# Fitting a nanobody to a bacterial thioesterase domain

How can a binder cover a hydrophobic patch while accommodating the charged groups around it? That is the problem posed by this site on a bacterial thioesterase domain-containing protein, where helices and strands present valine and isoleucine beside aspartate, glutamate and lysine. All structures and binding outcomes here are computed rather than measured, reflecting a structure prediction model's assessment of the interface.

Target sequence: MDFEAEIEIEIPFYDVDLAGIVWHGNYVKYFEVARCVLLDKLNYNYIDMKESGFFWPVIDIRLRYVNPAKFKQKISVRAAIKEWENRLKINYLIVDTETGNRLIRGYSVQVAVDIMSGEMLFASPPILFEKLGLKAP

Starting nanobody: QLQLVESGGGLVQAGGSMRLSCAASRNIYFMFVGWHRQAPGKQRELVAKILFNAPTYADSVKGRFTISRDNTKNTVYLQMNSLKVEDTAVYYCAALDFFRRARYWGQGTQVTVSS

The predicted pose of the binder on its target:
Amino acid sequence: MDFEAEIEIEIPFYDVDLAGIVWHGNYVKYFEVARCVLLDKLNYNYIDMKESGFFWPVIDIRLRYVNPAKFKQKISVRAAIKEWENRLKINYLIVDTETGNRLIRGYSVQVAVDIMSGEMLFASPPILFEKLGLKAP
Amino acid sequence: QLQLVESGGGLVQAGGSMRLSCAASRNIYFMFVGWHRQAPGKQRELVAKILFNAPTYADSVKGRFTISRDNTKNTVYLQMNSLKVEDTAVYYCAALDFFRRARYWGQGTQVTVSS
């Protein structure tokens, strides 16, 4: 099973600033959309995560702005899981769908928090390994 | 915080067609939106969902049902063709808000397919 997903987004009017380019904070939303598509593909979306007894807060995020996106531009957002054993690290790449030009790259890091105890886990819970199709350690 | 109101359900003969609508109380552009159904004595099951222009269908409805959306009206549609008696169920509109991490349900609309 691929640990990756890709989604095309058309930039809406309300995501751009007065210069007609996407406000830099809105790229976090596009990462999150791609992450949700990826997690849904794995049958471990945020509802599934909560039902499994865990919150998965984002504890670190990084964006590198290579080129801006504009109103009505069609962008491709790819998300790929890079780490899962102790944290859920996901890499992102945003490109212009028509030209392939790189626009934004980055990553997010999430850790499991047990809903009942509030404990932040050092090792990812077995359910994550199961959803990835891996044997739990 | 998000209200979903279904319409368009009712009684239809087998082989017939019906269109369901779901009006949302606010913008649903960055949400999975779609339809689930629950037949008597069965668990609620996904029928179709859509994100942007990418639909997903349950195997039992592929080729017969079409999901679409009108973002200017915050409305989602389910066109149901070639209806079968086994399509009889309460149909629920559903939305998954990625940013609020919450799922919302409508009250449901009955679809009854008579033989």

Numbering runs sequentially along each chain and follows no antibody scheme. Each trial makes its substitutions in the incumbent, the best nanobody so far, and is judged against it.

## Trial 1: phenylalanine 98 to valine

What does a smaller side chain do here in CDR3, the third binding loop?

Prediction: The substitution is computed to be favorable and is kept. Phenylalanine rests against target Val33 and Cys36, whereas valine meets Glu32 and Cys36. Binder Phe32 also gains contact with target Cys36 and Val37, suggesting that less bulk lets neighbors settle against the helix.

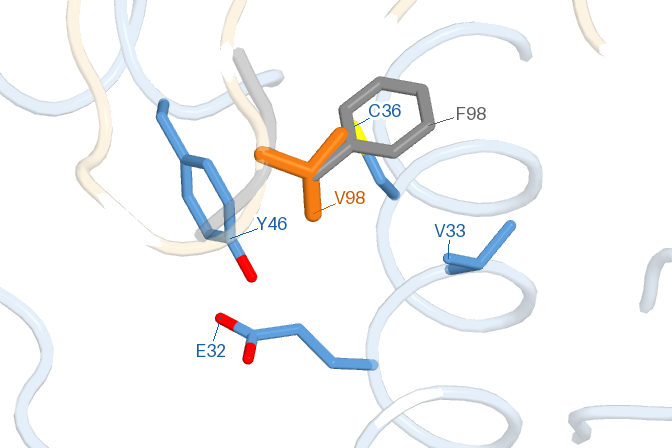
Phenylalanine 98 (gray) to valine (orange), with target Glu32, Val33 and Cys36 in blue. Throughout, dashed lines are the polar contacts of just the one model drawn; some don't hold up in repeat predictions, and the text doesn't count them.

## Trial 2: phenylalanine 30 to leucine

Can leucine stand in for this CDR1 ring?

Prediction: Leucine is predicted to impair binding severely. Phenylalanine lies among target Pro12, Lys29, Tyr30 and Val33, but the variant cannot be placed reliably. Leucine may be too small to span these residues.

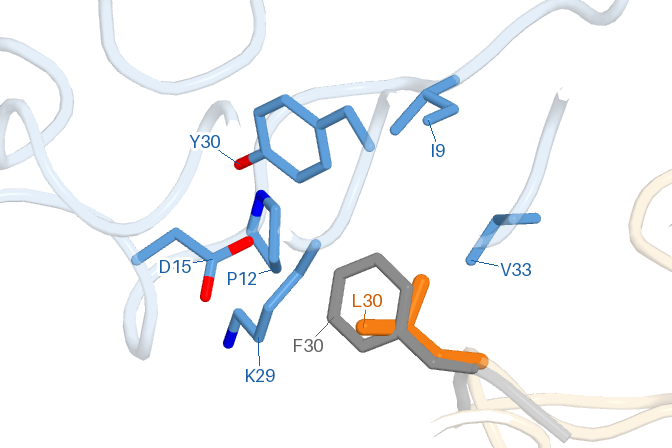
Phenylalanine 30 to leucine, with target Pro12, Lys29, Tyr30 and Val33.

## Trial 3: phenylalanine 30 to tyrosine

What if the ring gains a hydroxyl?

Prediction: Binding is predicted to improve, and tyrosine joins the incumbent. It preserves the ring's contacts and adds a hydrogen bond to target Asp15, the likely source of the gain.

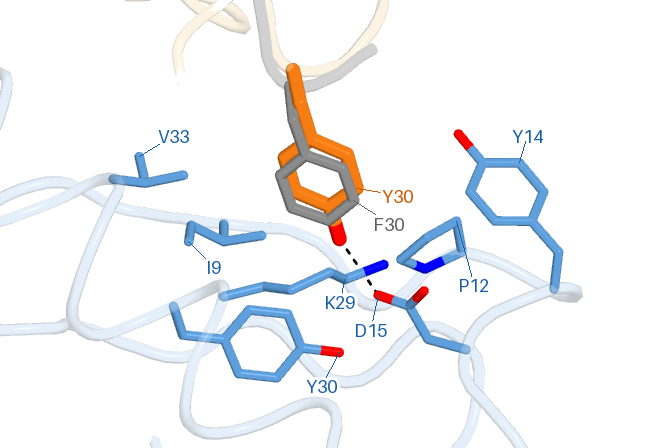
Phenylalanine 30 to tyrosine, with target Pro12, Asp15, Tyr30 and Val33.

## Trial 4: phenylalanine 52 to tyrosine

How does the same addition fare in CDR2?

Prediction: It is computed to be strongly unfavorable. Phenylalanine touches target Ile7, Ile9 and Val33, while tyrosine yields no dependable arrangement. Those side chains offer no hydrogen-bond partner, so burying a hydroxyl among them may be costly.

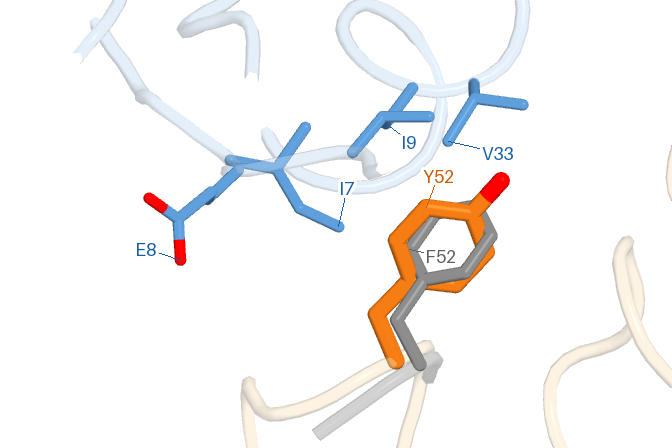
Phenylalanine 52 to tyrosine, with target Ile7, Ile9 and Val33.

## Trial 5: valine 98 to tyrosine

Does a polar ring suit position 98?

Prediction: Tyrosine is predicted to impair binding greatly. Valine nestles against target Glu32, Val33 and Cys36, and replacing it leaves the complex uncertain. Crowding is plausible, since valine also outranks phenylalanine.

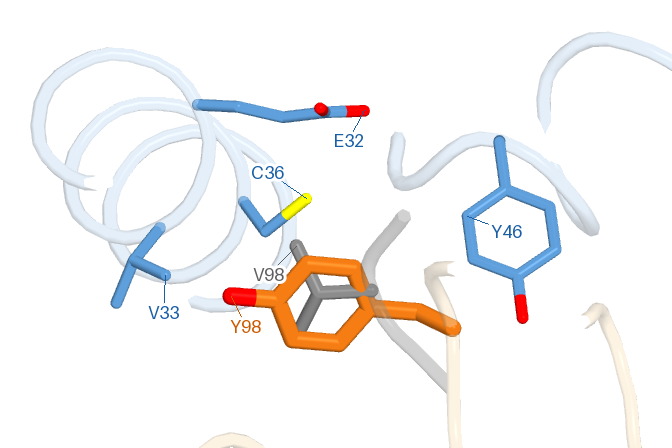
Valine 98 to tyrosine, with target Glu32, Val33 and Cys36.

## Trial 6: tyrosine 30 to histidine

Can another hydrogen-bonding ring serve here?

Prediction: Histidine is computed to be highly unfavorable, with no reliable binding geometry. Its shorter side chain probably cannot reach target Asp15 while reproducing tyrosine's packing against target Pro12, Lys29, Tyr30 and Val33.

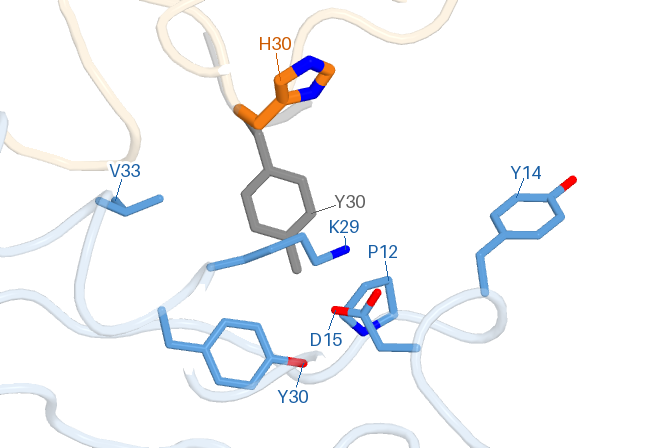
Tyrosine 30 to histidine, with target Asp15, Tyr30 and Val33.

## Trial 7: phenylalanine 52 to leucine

Can leucine stand in for the CDR2 ring?

Prediction: This substitution is predicted to improve binding and is carried forward. Leucine retains target Ile7 and Ile9 but releases Val33, while binder Tyr30 trades target Pro12 for Ile9. The position appears to need nonpolar character more than a ring.

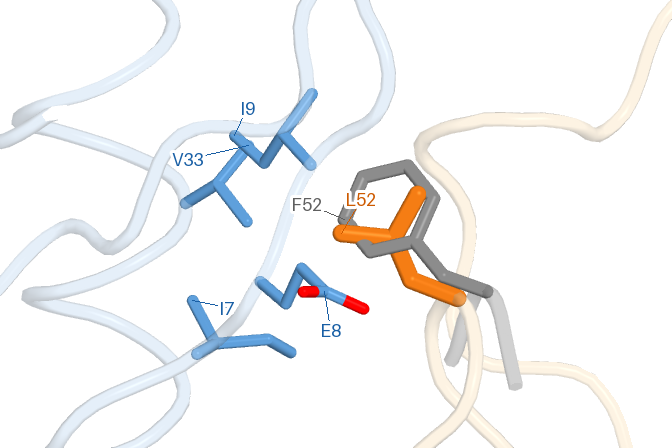
Phenylalanine 52 to leucine, with target Ile7, Ile9 and Val33.

## Trial 8: asparagine 53 to histidine

What does a larger polar residue do next door?

Prediction: Histidine is computed to be unfavorable. Asparagine only grazes target Glu8, and histidine finds no lasting partner. Binder Leu51 also loses target Ile7, hinting at a disturbed loop.

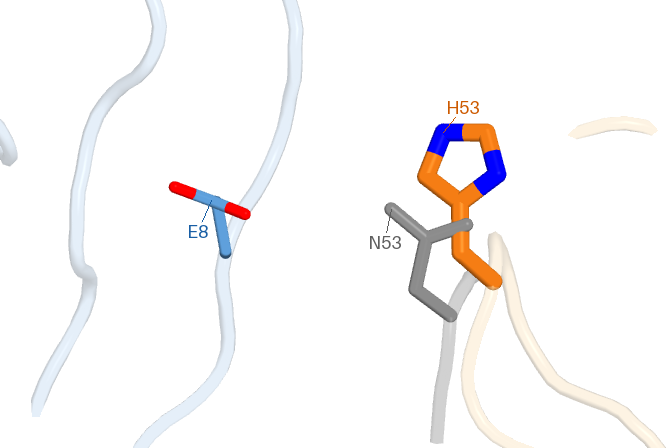
Asparagine 53 to histidine, with target Glu8.

## Trial 9: arginine 101 to leucine

What follows from removing this CDR3 charge?

Prediction: Leucine is predicted to impair binding sharply. Arginine forms a salt bridge with target Glu32 and leans on Tyr46, though it lies near the target's positive Arg35. Leucine keeps only Tyr46, so losing the bridge seemingly outweighs any relief from repulsion.

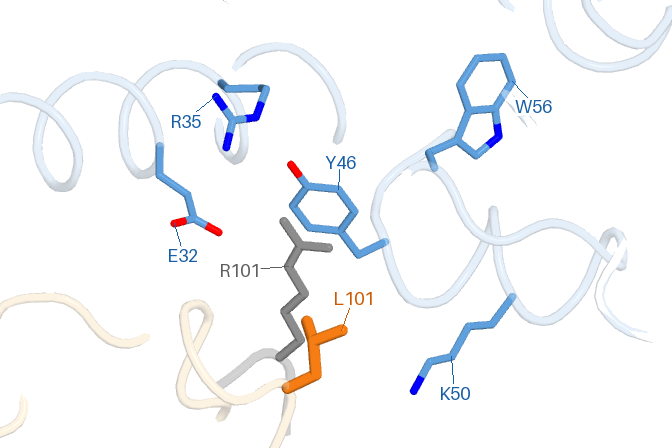
Arginine 101 to leucine, with target Glu32, Arg35 and Tyr46.

## Trial 10: valine 98 to tyrosine

How does this substitution fare with Leu52 now in the binder?

Prediction: It is again computed to be very unfavorable. Valine's contacts with target Glu32 and Cys36 give way to an uncertain placement, consistent with limited room beside the helix.

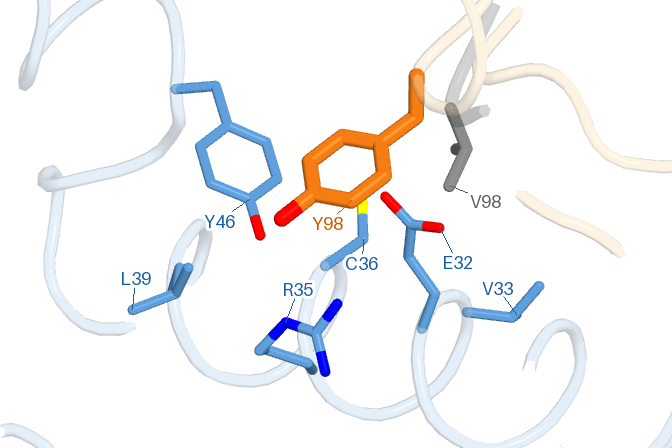
Valine 98 to tyrosine, with target Glu32, Cys36 and Tyr46.

## Trial 11: arginine 101 to phenylalanine

Does an aromatic ring suit position 101?

Prediction: Phenylalanine is predicted to impair binding substantially. Like leucine, it touches target Tyr46 but cannot replace arginine's salt bridge to Glu32. Packing alone appears insufficient here.

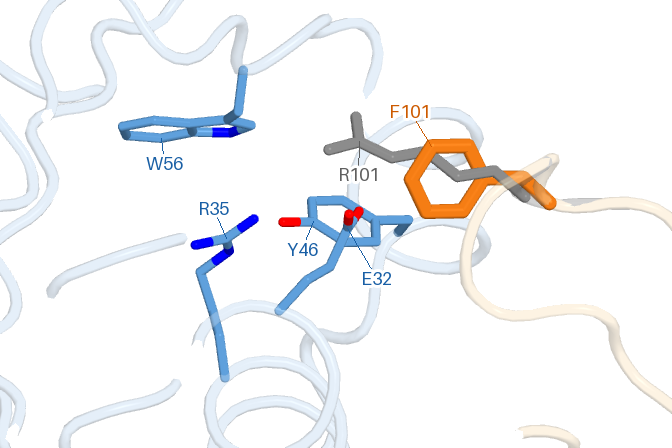
Arginine 101 to phenylalanine, with target Glu32, Arg35 and Tyr46.

## Trial 12: asparagine 27 to tryptophan

What happens when a broad ring replaces this CDR1 amide?

Prediction: The exchange is computed to be strongly unfavorable. Tryptophan keeps contact with target Tyr14 and reaches Pro12, but gives up asparagine's hydrogen bond to Tyr14. Binder Leu51 and Leu52 also lose target Ile7, so the cost may extend across loops.

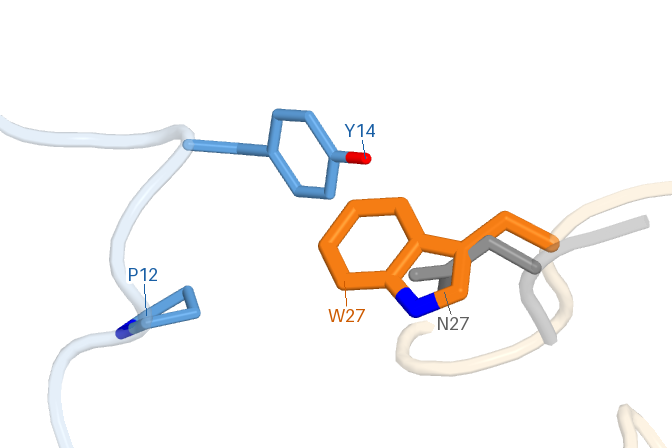
Asparagine 27 to tryptophan, with target Pro12 and Tyr14.

## Trial 13: phenylalanine 32 to lysine

How does a positive charge in CDR1 fare beside target Asp40?

Prediction: Lysine is predicted to impair binding severely. It forms a salt bridge with target Asp40 but loses phenylalanine's packing against Cys36. Binder Lys49 pairs with that aspartate in the starting design, so another charge may add too little to repay the lost ring.

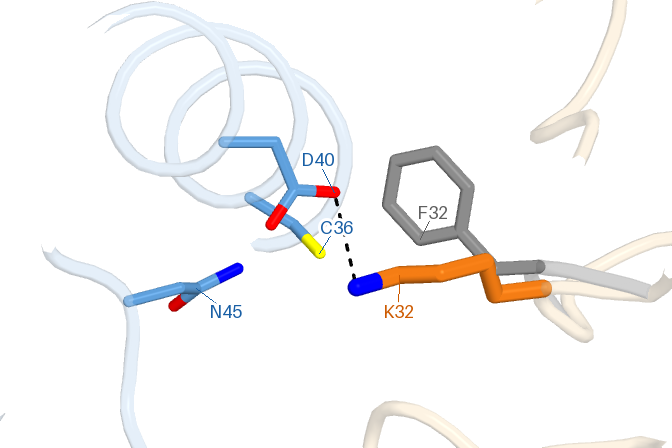
Phenylalanine 32 to lysine, with target Cys36 and Asp40.

## Trial 14: proline 55 to isoleucine and arginine 103 to tyrosine

What comes of changing CDR2 and CDR3 together?

Prediction: The pair is computed to be favorable, and both enter the incumbent. Where arginine merely brushes target Ile47, tyrosine rests against it and hydrogen-bonds to its backbone. Neither residue at binder position 55 holds a steady contact, but binder Phe32 and Leu51 gain target Val37, and binder Asn53 takes over target Ile7 from the neighboring leucines. Neither substitution can be credited alone.

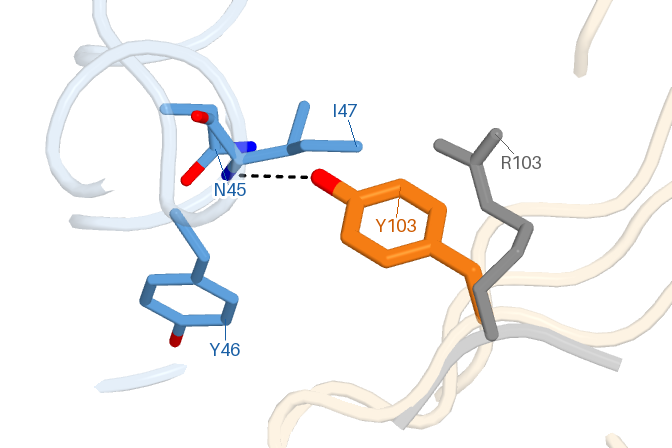
Arginine 103 to tyrosine, with target Asn45, Tyr46 and Ile47.

## Trial 15: leucine 96 to serine

Does a small polar residue suit this part of CDR3?

Prediction: Serine is predicted to impair binding. Leucine's contact with target Tyr46 disappears, as do hydrogen bonds from binder Val98 to target Tyr46 and from binder Tyr103 to target Ile47. Leucine may therefore brace the loop.

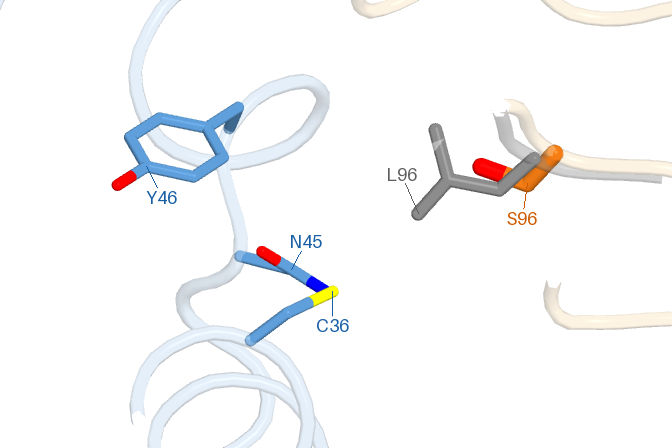
Leucine 96 to serine, with target Cys36, Asn45 and Tyr46.

## Trial 16: tyrosine 29 to glutamate and tyrosine 30 to glutamine

Can flexible polar side chains replace these CDR1 rings?

Prediction: Together they are computed to be highly unfavorable. Binder Tyr29 touches target Pro12 and hydrogen-bonds to the Glu10 backbone, whereas glutamate just skims Tyr14. Glutamine loses the bond to target Asp15 and only lightly meets Ile9 and Val33. Either loss could contribute.

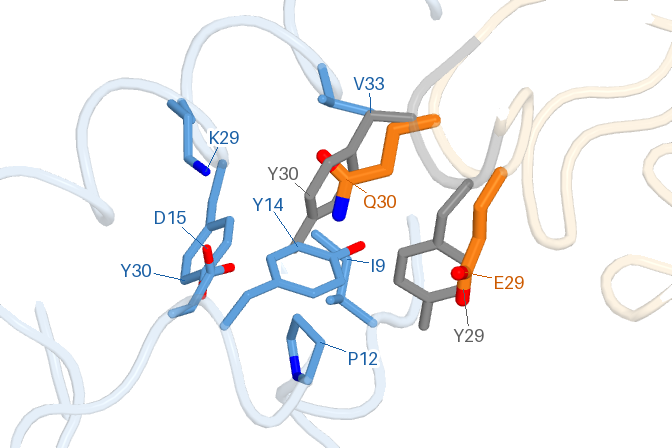
Tyrosine 29 to glutamate and tyrosine 30 to glutamine, with target Ile9, Pro12, Tyr14, Asp15 and Val33.

## The resulting design

The best design comes from trial 14 and carries Tyr30, Leu52, Ile55, Val98 and Tyr103. It ranks far above the start in predicted binding, with a confidently modelled interface.

Final nanobody: QLQLVESGGGLVQAGGSMRLSCAASRNIYYMFVGWHRQAPGKQRELVAKILLNAITYADSVKGRFTISRDNTKNTVYLQMNSLKVEDTAVYYCAALDVFRRAYYWGQGTQVTVSS

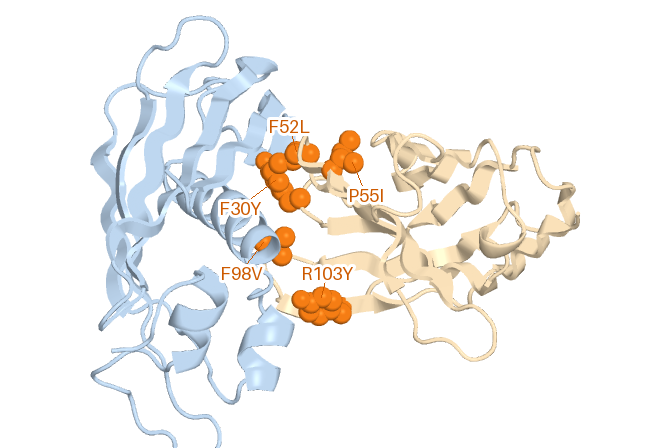
The final complex, with the target pale blue, the binder pale orange and side chains differing from the start as orange spheres.

## What this target wants from a binder

The predictions favor close hydrophobic packing with well-placed polar groups. In CDR1, that means tyrosine at 30, reaching target Asp15, and phenylalanine at 32 against the helix. Binder Tyr29 and Tyr103 hydrogen-bond to the target backbone, although neither is tested alone.

Aliphatic side chains are preferred at binder Leu52, Leu96 and Val98. The predictions also favor keeping binder Asn27, Asn53 and Arg101, though the final model shows that arginine only against target Tyr46, without its earlier salt bridge. Binder Lys49, never varied, pairs with target Asp40.

The binder choices computed to be unfavorable include tyrosine at 52 or 98, smaller residues at 30, tryptophan at 27, lysine at 32, serine at 96 and hydrophobic replacements at 101.